The target was a bacterial cupin type-2 domain-containing protein: MSDSNWKVFVVDALRSQLDGAPVEYQEFLKVLALSCGIYHLAAGSTDMQSPHDEDEVYHVLSGRARMRLGDEERDVTPGTLLYVGATTDHSFFEIEEDMTLLVFFTGTAG

The starting binder was an antibody Fv, made of a VH and a VL chain: VH: QVQLQQSDAELVKPGASVKISCKASGYQFDLQLMHWAKQKPEQGLEWIGYIYPLDGDTKYNEKFKGKATLTADKSSSTAYMQLNSLTSEDSAVYFCKRNSNDHWGQGTTLTVSS VL: DIQMTQSPASLSVSVGETVTITCRASENVGIYVAWYQQKQGKSPQLLVYAVEFLGDGVPSRFSGSGSGTQYSLKINSLQSEDFGSYYCQHKSKGPLTFGGGTRLEIK

The predicted pose of the binder on its target:
């Protein structure tokens, strides 16, 4: 009988792990093909992240802001899913309500 | 693998300063908080504070303001804690900890002795 | 500051027994409670977060429970690798204080 190749996470429990910083990312899963984290941006904070080498998907759990995607801008609200290809400039701005998101980084393995 | 490698034990005189390092590997250092904690024998663990390496933002337990200064060097993926004006009460093991589950450094023993 | 009062301070038990360690918060800390295990000479490791959720790789013989100001860590069918020290911590507000610890020793 082999060990399970699955894990279960509860979003509210992951949110409770946040340490109360105005900007905070916590990785909760890392495997060869992907990693996952929870990202928090307080209202009025600055998203200072740099482009990543991985493709990423954001899933907005709560909050309200705008997102800059290359040379375009877009409102984001709960339920918004965003795909951002590797090395693309992106940032959240005009964060009007505390934002909490799931973030999924894809693997780059060929 | 996520790994936090702390600098070696220190023996210092009262009144001196010390800088403890915590080198991170296996994850995106810039994106995750680095916490520090103090452990004295039989007195348990105390939370010191954290630093967000991406922008250098810090939060301190008020008890440690003026005692500890947290910094980070993104290019070397290394967090630092400087402890100032050392007294015997600062003798302890100090840990760094990534804000995720189950990733602590190995500890750095500081002994302050005249 | 929120104080975490942990009991017992030490406990002598045998392999196979069930152990309960408690932690009382000086005010309501909700679900913002974690438990750590520290083996002799090692750094702490996460066992439980958000009161009841097991950390990665933590065996199911560990369980957490509680609410408000009263929290517990339970170890069913204690194994030899479970001896060491245990700490609770709150992450509610102010400094993220730890409990005083419980040393679990072999009988």

Residues are numbered sequentially along each chain, not by an antibody scheme. Binder residues carry the label VH or VL, and all others belong to the target. Every structure and binding effect described here came from computation rather than experiment.

The site centred on a target helix bearing Ala13, Ser16 and Gln17, a loop around Asp19, and a strand running through Val23 to Lys30. In the starting model, VL lay against the helix while VH covered the strand. The chains met at Asp19, which formed a hydrogen bond with VH His35 and a salt bridge with VL Lys91. Each mutant was made from the best design up to that point, called the parent sequence, and compared with it.

Changing VH Asn99 to Gln, in CDR-H3, made the modelled interaction far weaker. The asparagine had hydrogen-bonded to target Glu24 and rested against Gln26. Glutamine carries the same amide one carbon farther out, so the space may have been too tight for it, but the mutant could not be placed reliably enough to tell.

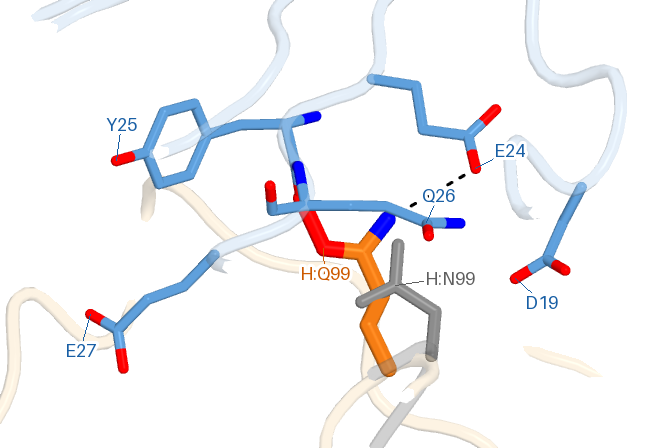
VH Asn99 to Gln near target Glu24 and Gln26, with the old side chain gray, the new one orange and target residues blue. The close-ups each come from a single predicted structure, whose polar contacts are dashed; the text goes by what most predictions agree on, which may be fewer bonds.

With VH Asp57 to Ile, in CDR-H2, the modelled interaction stayed about the same. The aspartate had only grazed target Pro22, and isoleucine found no lasting contact. Little was lost or gained, and the parent sequence was kept.

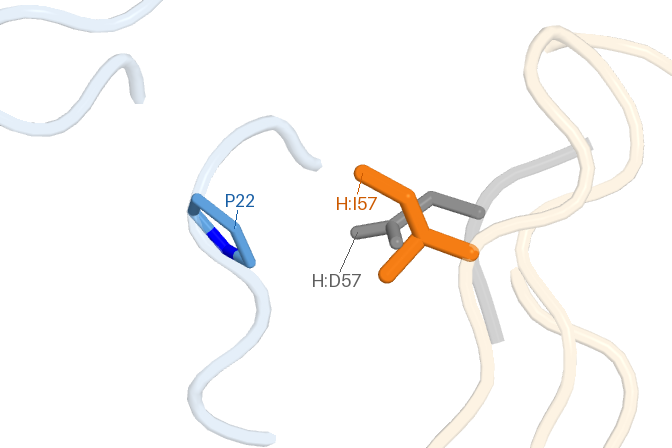
VH Asp57 to Ile, shown with target Pro22.

A double mutant, VH Tyr27 to His in CDR-H1 and VH Tyr52 to Glu in CDR-H2, weakened the modelled interaction. VH Tyr27 had brushed target Glu27 and Lys30, whereas the histidine hydrogen-bonded to Glu54. VH Glu52 lay against Val23, as the tyrosine had. Elsewhere, VH Gln28 gained contact with Tyr25, and VH Asn99 traded its packing against Gln26 for a hydrogen bond to Asp19. However, the salt bridge from VH Arg98 to Glu27 disappeared, as did the backbone hydrogen bond from VH Gly26 to Lys30. Those losses may have outweighed the gains, though neither mutation could be blamed alone.

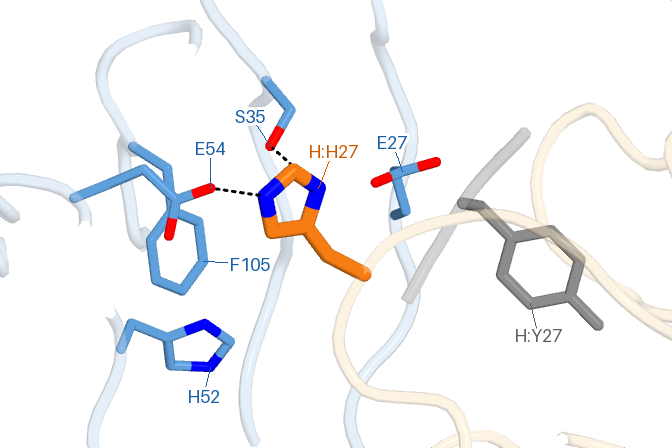
VH Tyr27 to His with target Glu27, His52 and Glu54, the old binder superimposed on the new pose.

The modelled interaction grew stronger with VH Leu31 to Arg, in CDR-H1. Leucine had packed against target Tyr25. Arginine kept that contact, reached Phe105 and hydrogen-bonded to His52. A longer side chain with a polar tip probably suited this spot because it could lie along aromatic rings and still reach a polar partner. The mutation entered the parent sequence.

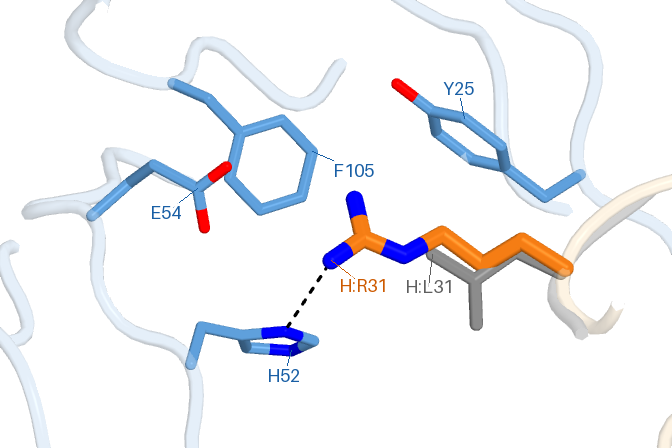
VH Leu31 to Arg among target Tyr25, His52 and Phe105.

VH Asn101 to Phe, in CDR-H3, strengthened the modelled interaction and was also carried forward. In the parent sequence, the asparagine only skimmed target Gln17 and Gln26. The phenyl ring packed against both, and against Leu14 and Phe28 as well. It appeared to fill a partly hydrophobic space between helix and strand that the small amide had left unused.

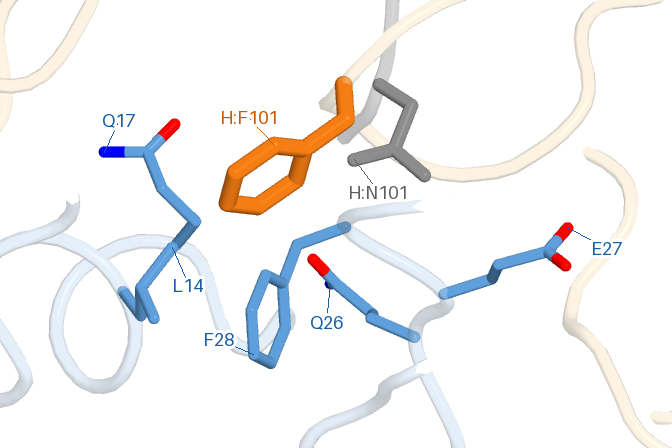
VH Asn101 to Phe among target Leu14, Gln17, Gln26 and Phe28.

Mutating VL Val51 to Ala, in CDR-L2, gave a weaker modelled interaction. Neither residue made a stable contact with the target, but the contacts of CDR-H3 shifted. VH Phe101 lost Leu14 and Gln17, VH Ser100 exchanged its bond to the Gln17 backbone for contacts with Gln26 and Glu27, and VH Asn99 gained a bond to Glu24. The valine may therefore have supported the interface indirectly.

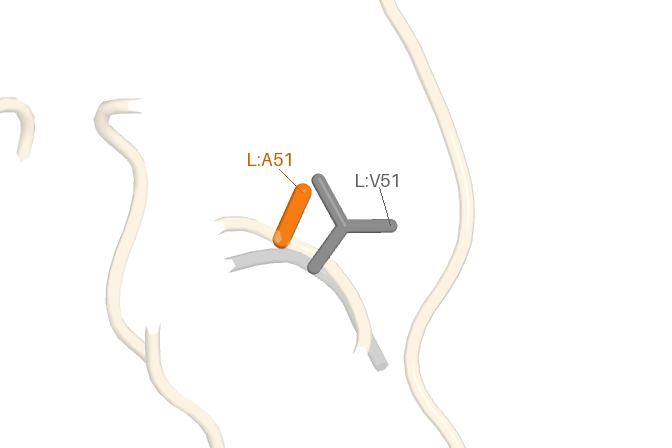
VL Val51 to Ala, with no target residue near enough to be drawn.

The framework mutation VL Tyr49 to Glu left the modelled interaction far weaker. The tyrosine had lain against Ala13 and Gln17 on the target helix, and the mutant had no dependable binding pose. Plausibly, it was costly to exchange a broad ring for a negative charge facing an already acidic site.

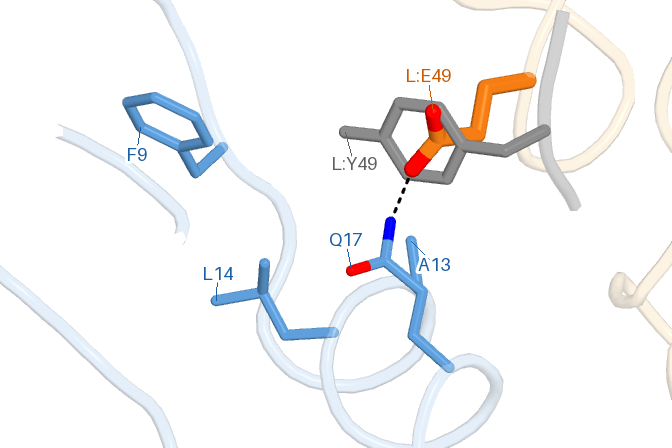
VL Tyr49 to Glu beside target Phe9, Ala13, Leu14 and Gln17.

Back in CDR-H3, VH Asn99 to Glu greatly weakened the modelled interaction. In this parent sequence, the asparagine bonded to the backbone of target Tyr25 and packed against Gln26. The mutant's placement was too uncertain to interpret. Since neutral glutamine had also fared badly, extra length was a simpler explanation than charge alone.

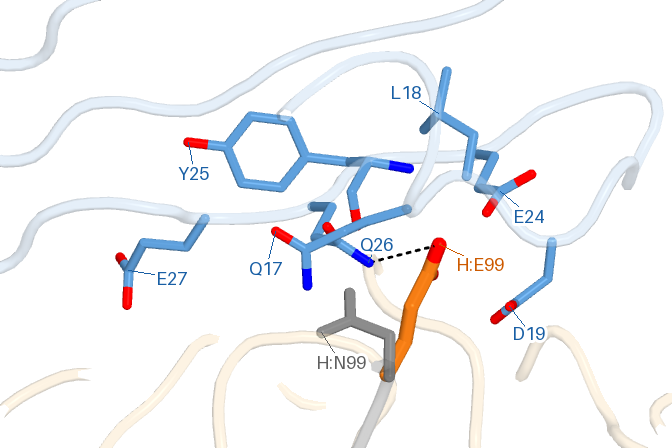
VH Asn99 to Glu, shown with target Asp19, Glu24, Tyr25 and Gln26.

Pairing VH Tyr52 to Leu with VH Asp57 to Trp, both in CDR-H2, made the modelled interaction stronger. Leucine preserved the contact with target Val23, while tryptophan covered Ala21 and Pro22, a loop surface the aspartate had scarcely reached. VH Arg31 also gained packing against Val23 and hydrogen bonds to Tyr39 and the Tyr25 backbone, although some packing against Asp19, Met48 and Ser16 was lost elsewhere. The large indole may have spanned a gap that isoleucine could not, but neither mutation was tested alone. Both joined the parent sequence.

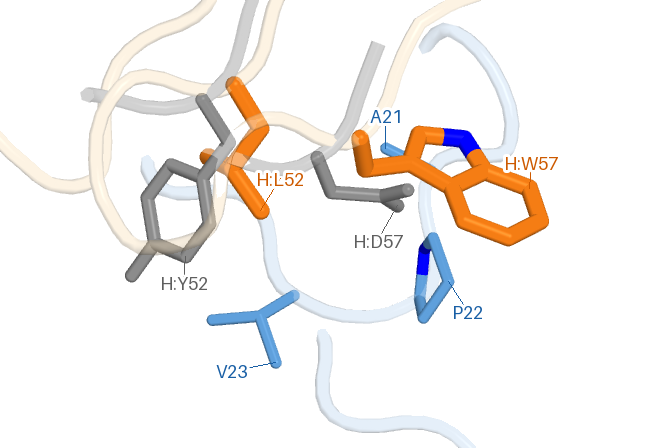
VH Asp57 to Trp and VH Tyr52 to Leu beside target Ala21, Pro22 and Val23.

The modelled interaction became much weaker with VL Lys91 to Thr, in CDR-L3. Lysine had formed a salt bridge with target Asp19, packed against Gln17 and bonded to its backbone. Short, neutral threonine managed only a glancing contact with Ser16, and VH Phe101 also lost touch with Gln17. Reach and positive charge probably both mattered.

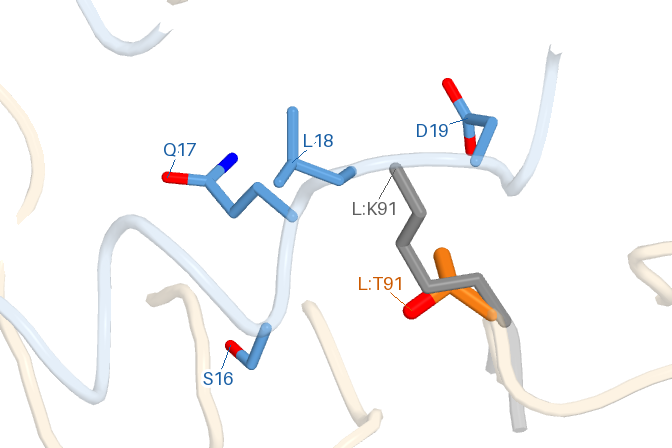
VL Lys91 to Thr near target Ser16, Gln17 and Asp19.

VH Ser100 to Asp, in CDR-H3, produced a far weaker modelled interaction. Serine had nestled against target Gln17 and hydrogen-bonded to its backbone, whereas aspartate merely grazed Gln26 and Glu27. A carboxylate cannot donate a hydrogen bond as a hydroxyl can, and nearby Asp19 and Glu27 may also have repelled it.

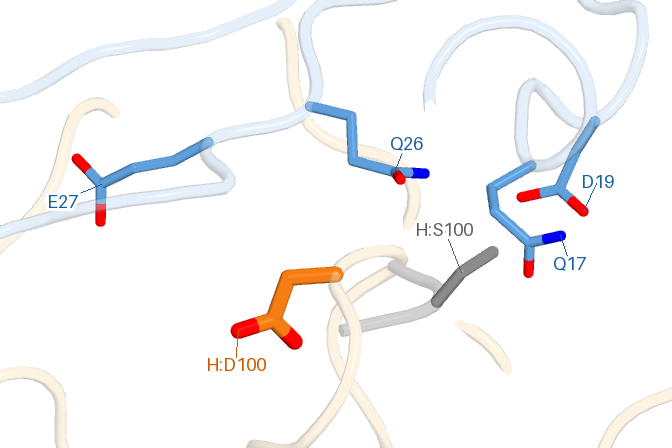
VH Ser100 to Asp among target Gln17, Asp19, Gln26 and Glu27.

Changing VH Arg31 to Tyr left the modelled interaction essentially unchanged, so arginine stayed. Tyrosine retained the packing against target Tyr39 and the hydrogen bonds to the Tyr25 and Met48 backbones, while giving up the Val23 contact and the bond to Tyr39. This suggested that size and hydrogen bonding mattered more here than positive charge.

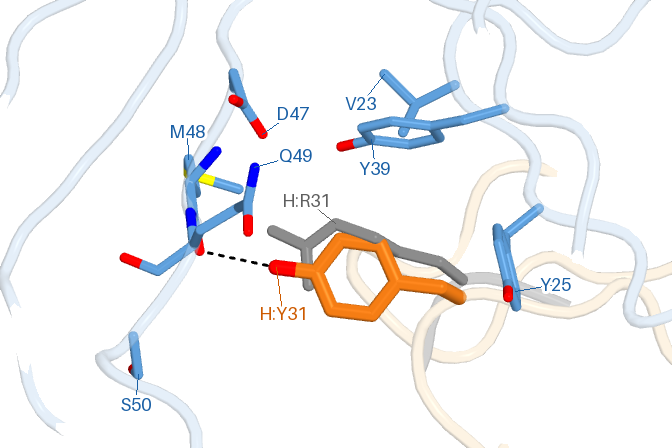
VH Arg31 to Tyr among target Val23, Tyr25, Tyr39 and Met48.

Together, VH Tyr50 to Asp in CDR-H2 and VL Tyr32 to Asp in CDR-L1 weakened the modelled interaction sharply. VH Tyr50 had packed against target Asp19 and bonded to its backbone, and its replacement put a negative charge beside that acid. VL Asp32 kept only a trace of the tyrosine's contact with Ser16, and VL Tyr49 lost Ala13. Repulsion and lost packing were both plausible causes, but their shares could not be separated.

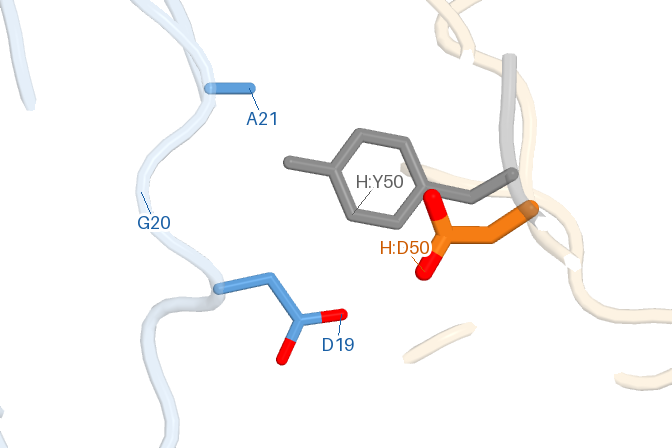
VH Tyr50 to Asp beside target Asp19, Gly20 and Ala21.

Combining VH Phe101 to Asn with VL Tyr32 to Met gave a much weaker modelled interaction. The restored asparagine held none of the ring's contacts with target Leu14, Gln17, Gln26 and Phe28, and methionine only brushed Ser16, where tyrosine had packed. This agreed with the earlier gain from phenylalanine, though the VL mutation may have contributed.

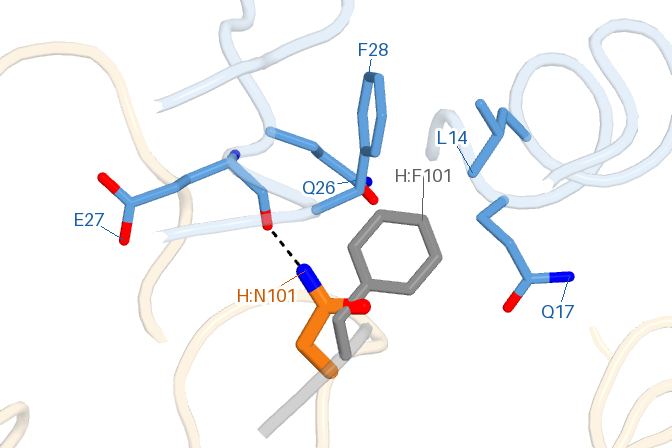
VH Phe101 to Asn, shown with target Leu14, Gln17, Gln26 and Phe28.

With VL Leu96 to Phe, in CDR-L3, the modelled interaction held about level, and the mutation was not kept. The ring packed against target Asp19, which leucine had hardly reached. VH His35 and VH Tyr50 gained contacts, but VH Leu33 lost its packing against Asp19 and VL Lys91 its packing against Gln17, so the changes may have cancelled out.

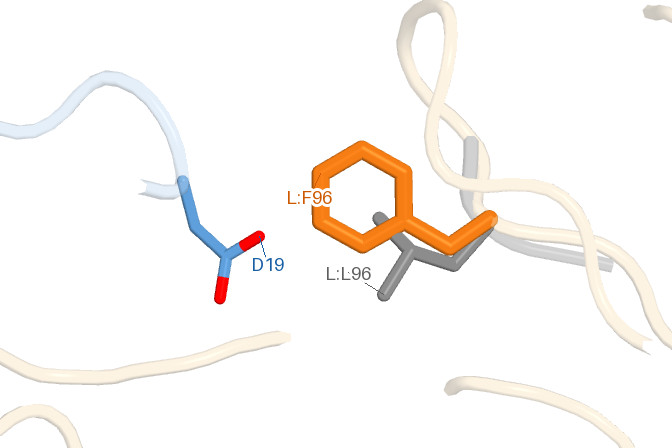
VL Leu96 to Phe beside target Asp19.

The best design overall carried VH Leu31 to Arg, VH Tyr52 to Leu, VH Asp57 to Trp and VH Asn101 to Phe. Its modelled interaction was far stronger than that of the starting binder, and its interface was predicted with confidence.

Its sequence was: VH: QVQLQQSDAELVKPGASVKISCKASGYQFDRQLMHWAKQKPEQGLEWIGYILPLDGWTKYNEKFKGKATLTADKSSSTAYMQLNSLTSEDSAVYFCKRNSFDHWGQGTTLTVSS VL: DIQMTQSPASLSVSVGETVTITCRASENVGIYVAWYQQKQGKSPQLLVYAVEFLGDGVPSRFSGSGSGTQYSLKINSLQSEDFGSYYCQHKSKGPLTFGGGTRLEIK

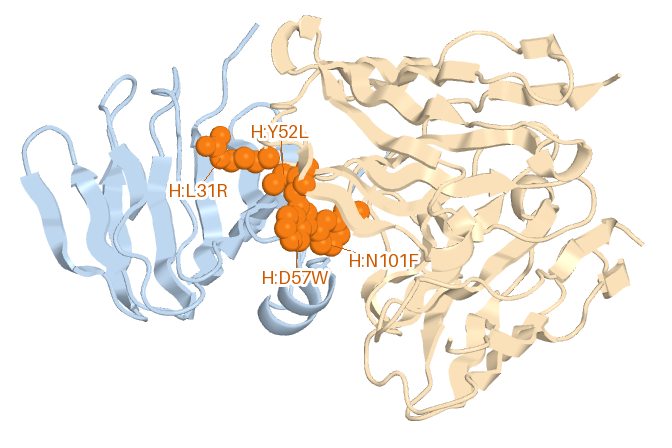
The whole final complex, with the target pale blue, the binder pale orange and the side chains that differ from the start as orange spheres.

Against this target, the predictions favored broader packing around a preserved polar centre. They rewarded an aromatic ring at VH 101, against Leu14 and Phe28, and a large hydrogen-bonding residue, Arg or Tyr, at VH 31. As a pair, VH Leu52 and VH Trp57 suited the nonpolar stretch from Ala21 to Val23. In the centre, the predictions preferred compact VH Asn99 and VH Ser100, with the long, positive VL Lys91 reaching Asp19. They also favored keeping VL Tyr49 on the helix, VL Val51 despite its lack of direct contact, and probably VH Tyr50 and VL Tyr32, which were changed only in double mutants. The changes to avoid were lengthening VH 99, shortening VL 91 and adding negative charge around this acidic site: every mutant that introduced Asp or Glu had a weaker modelled interaction.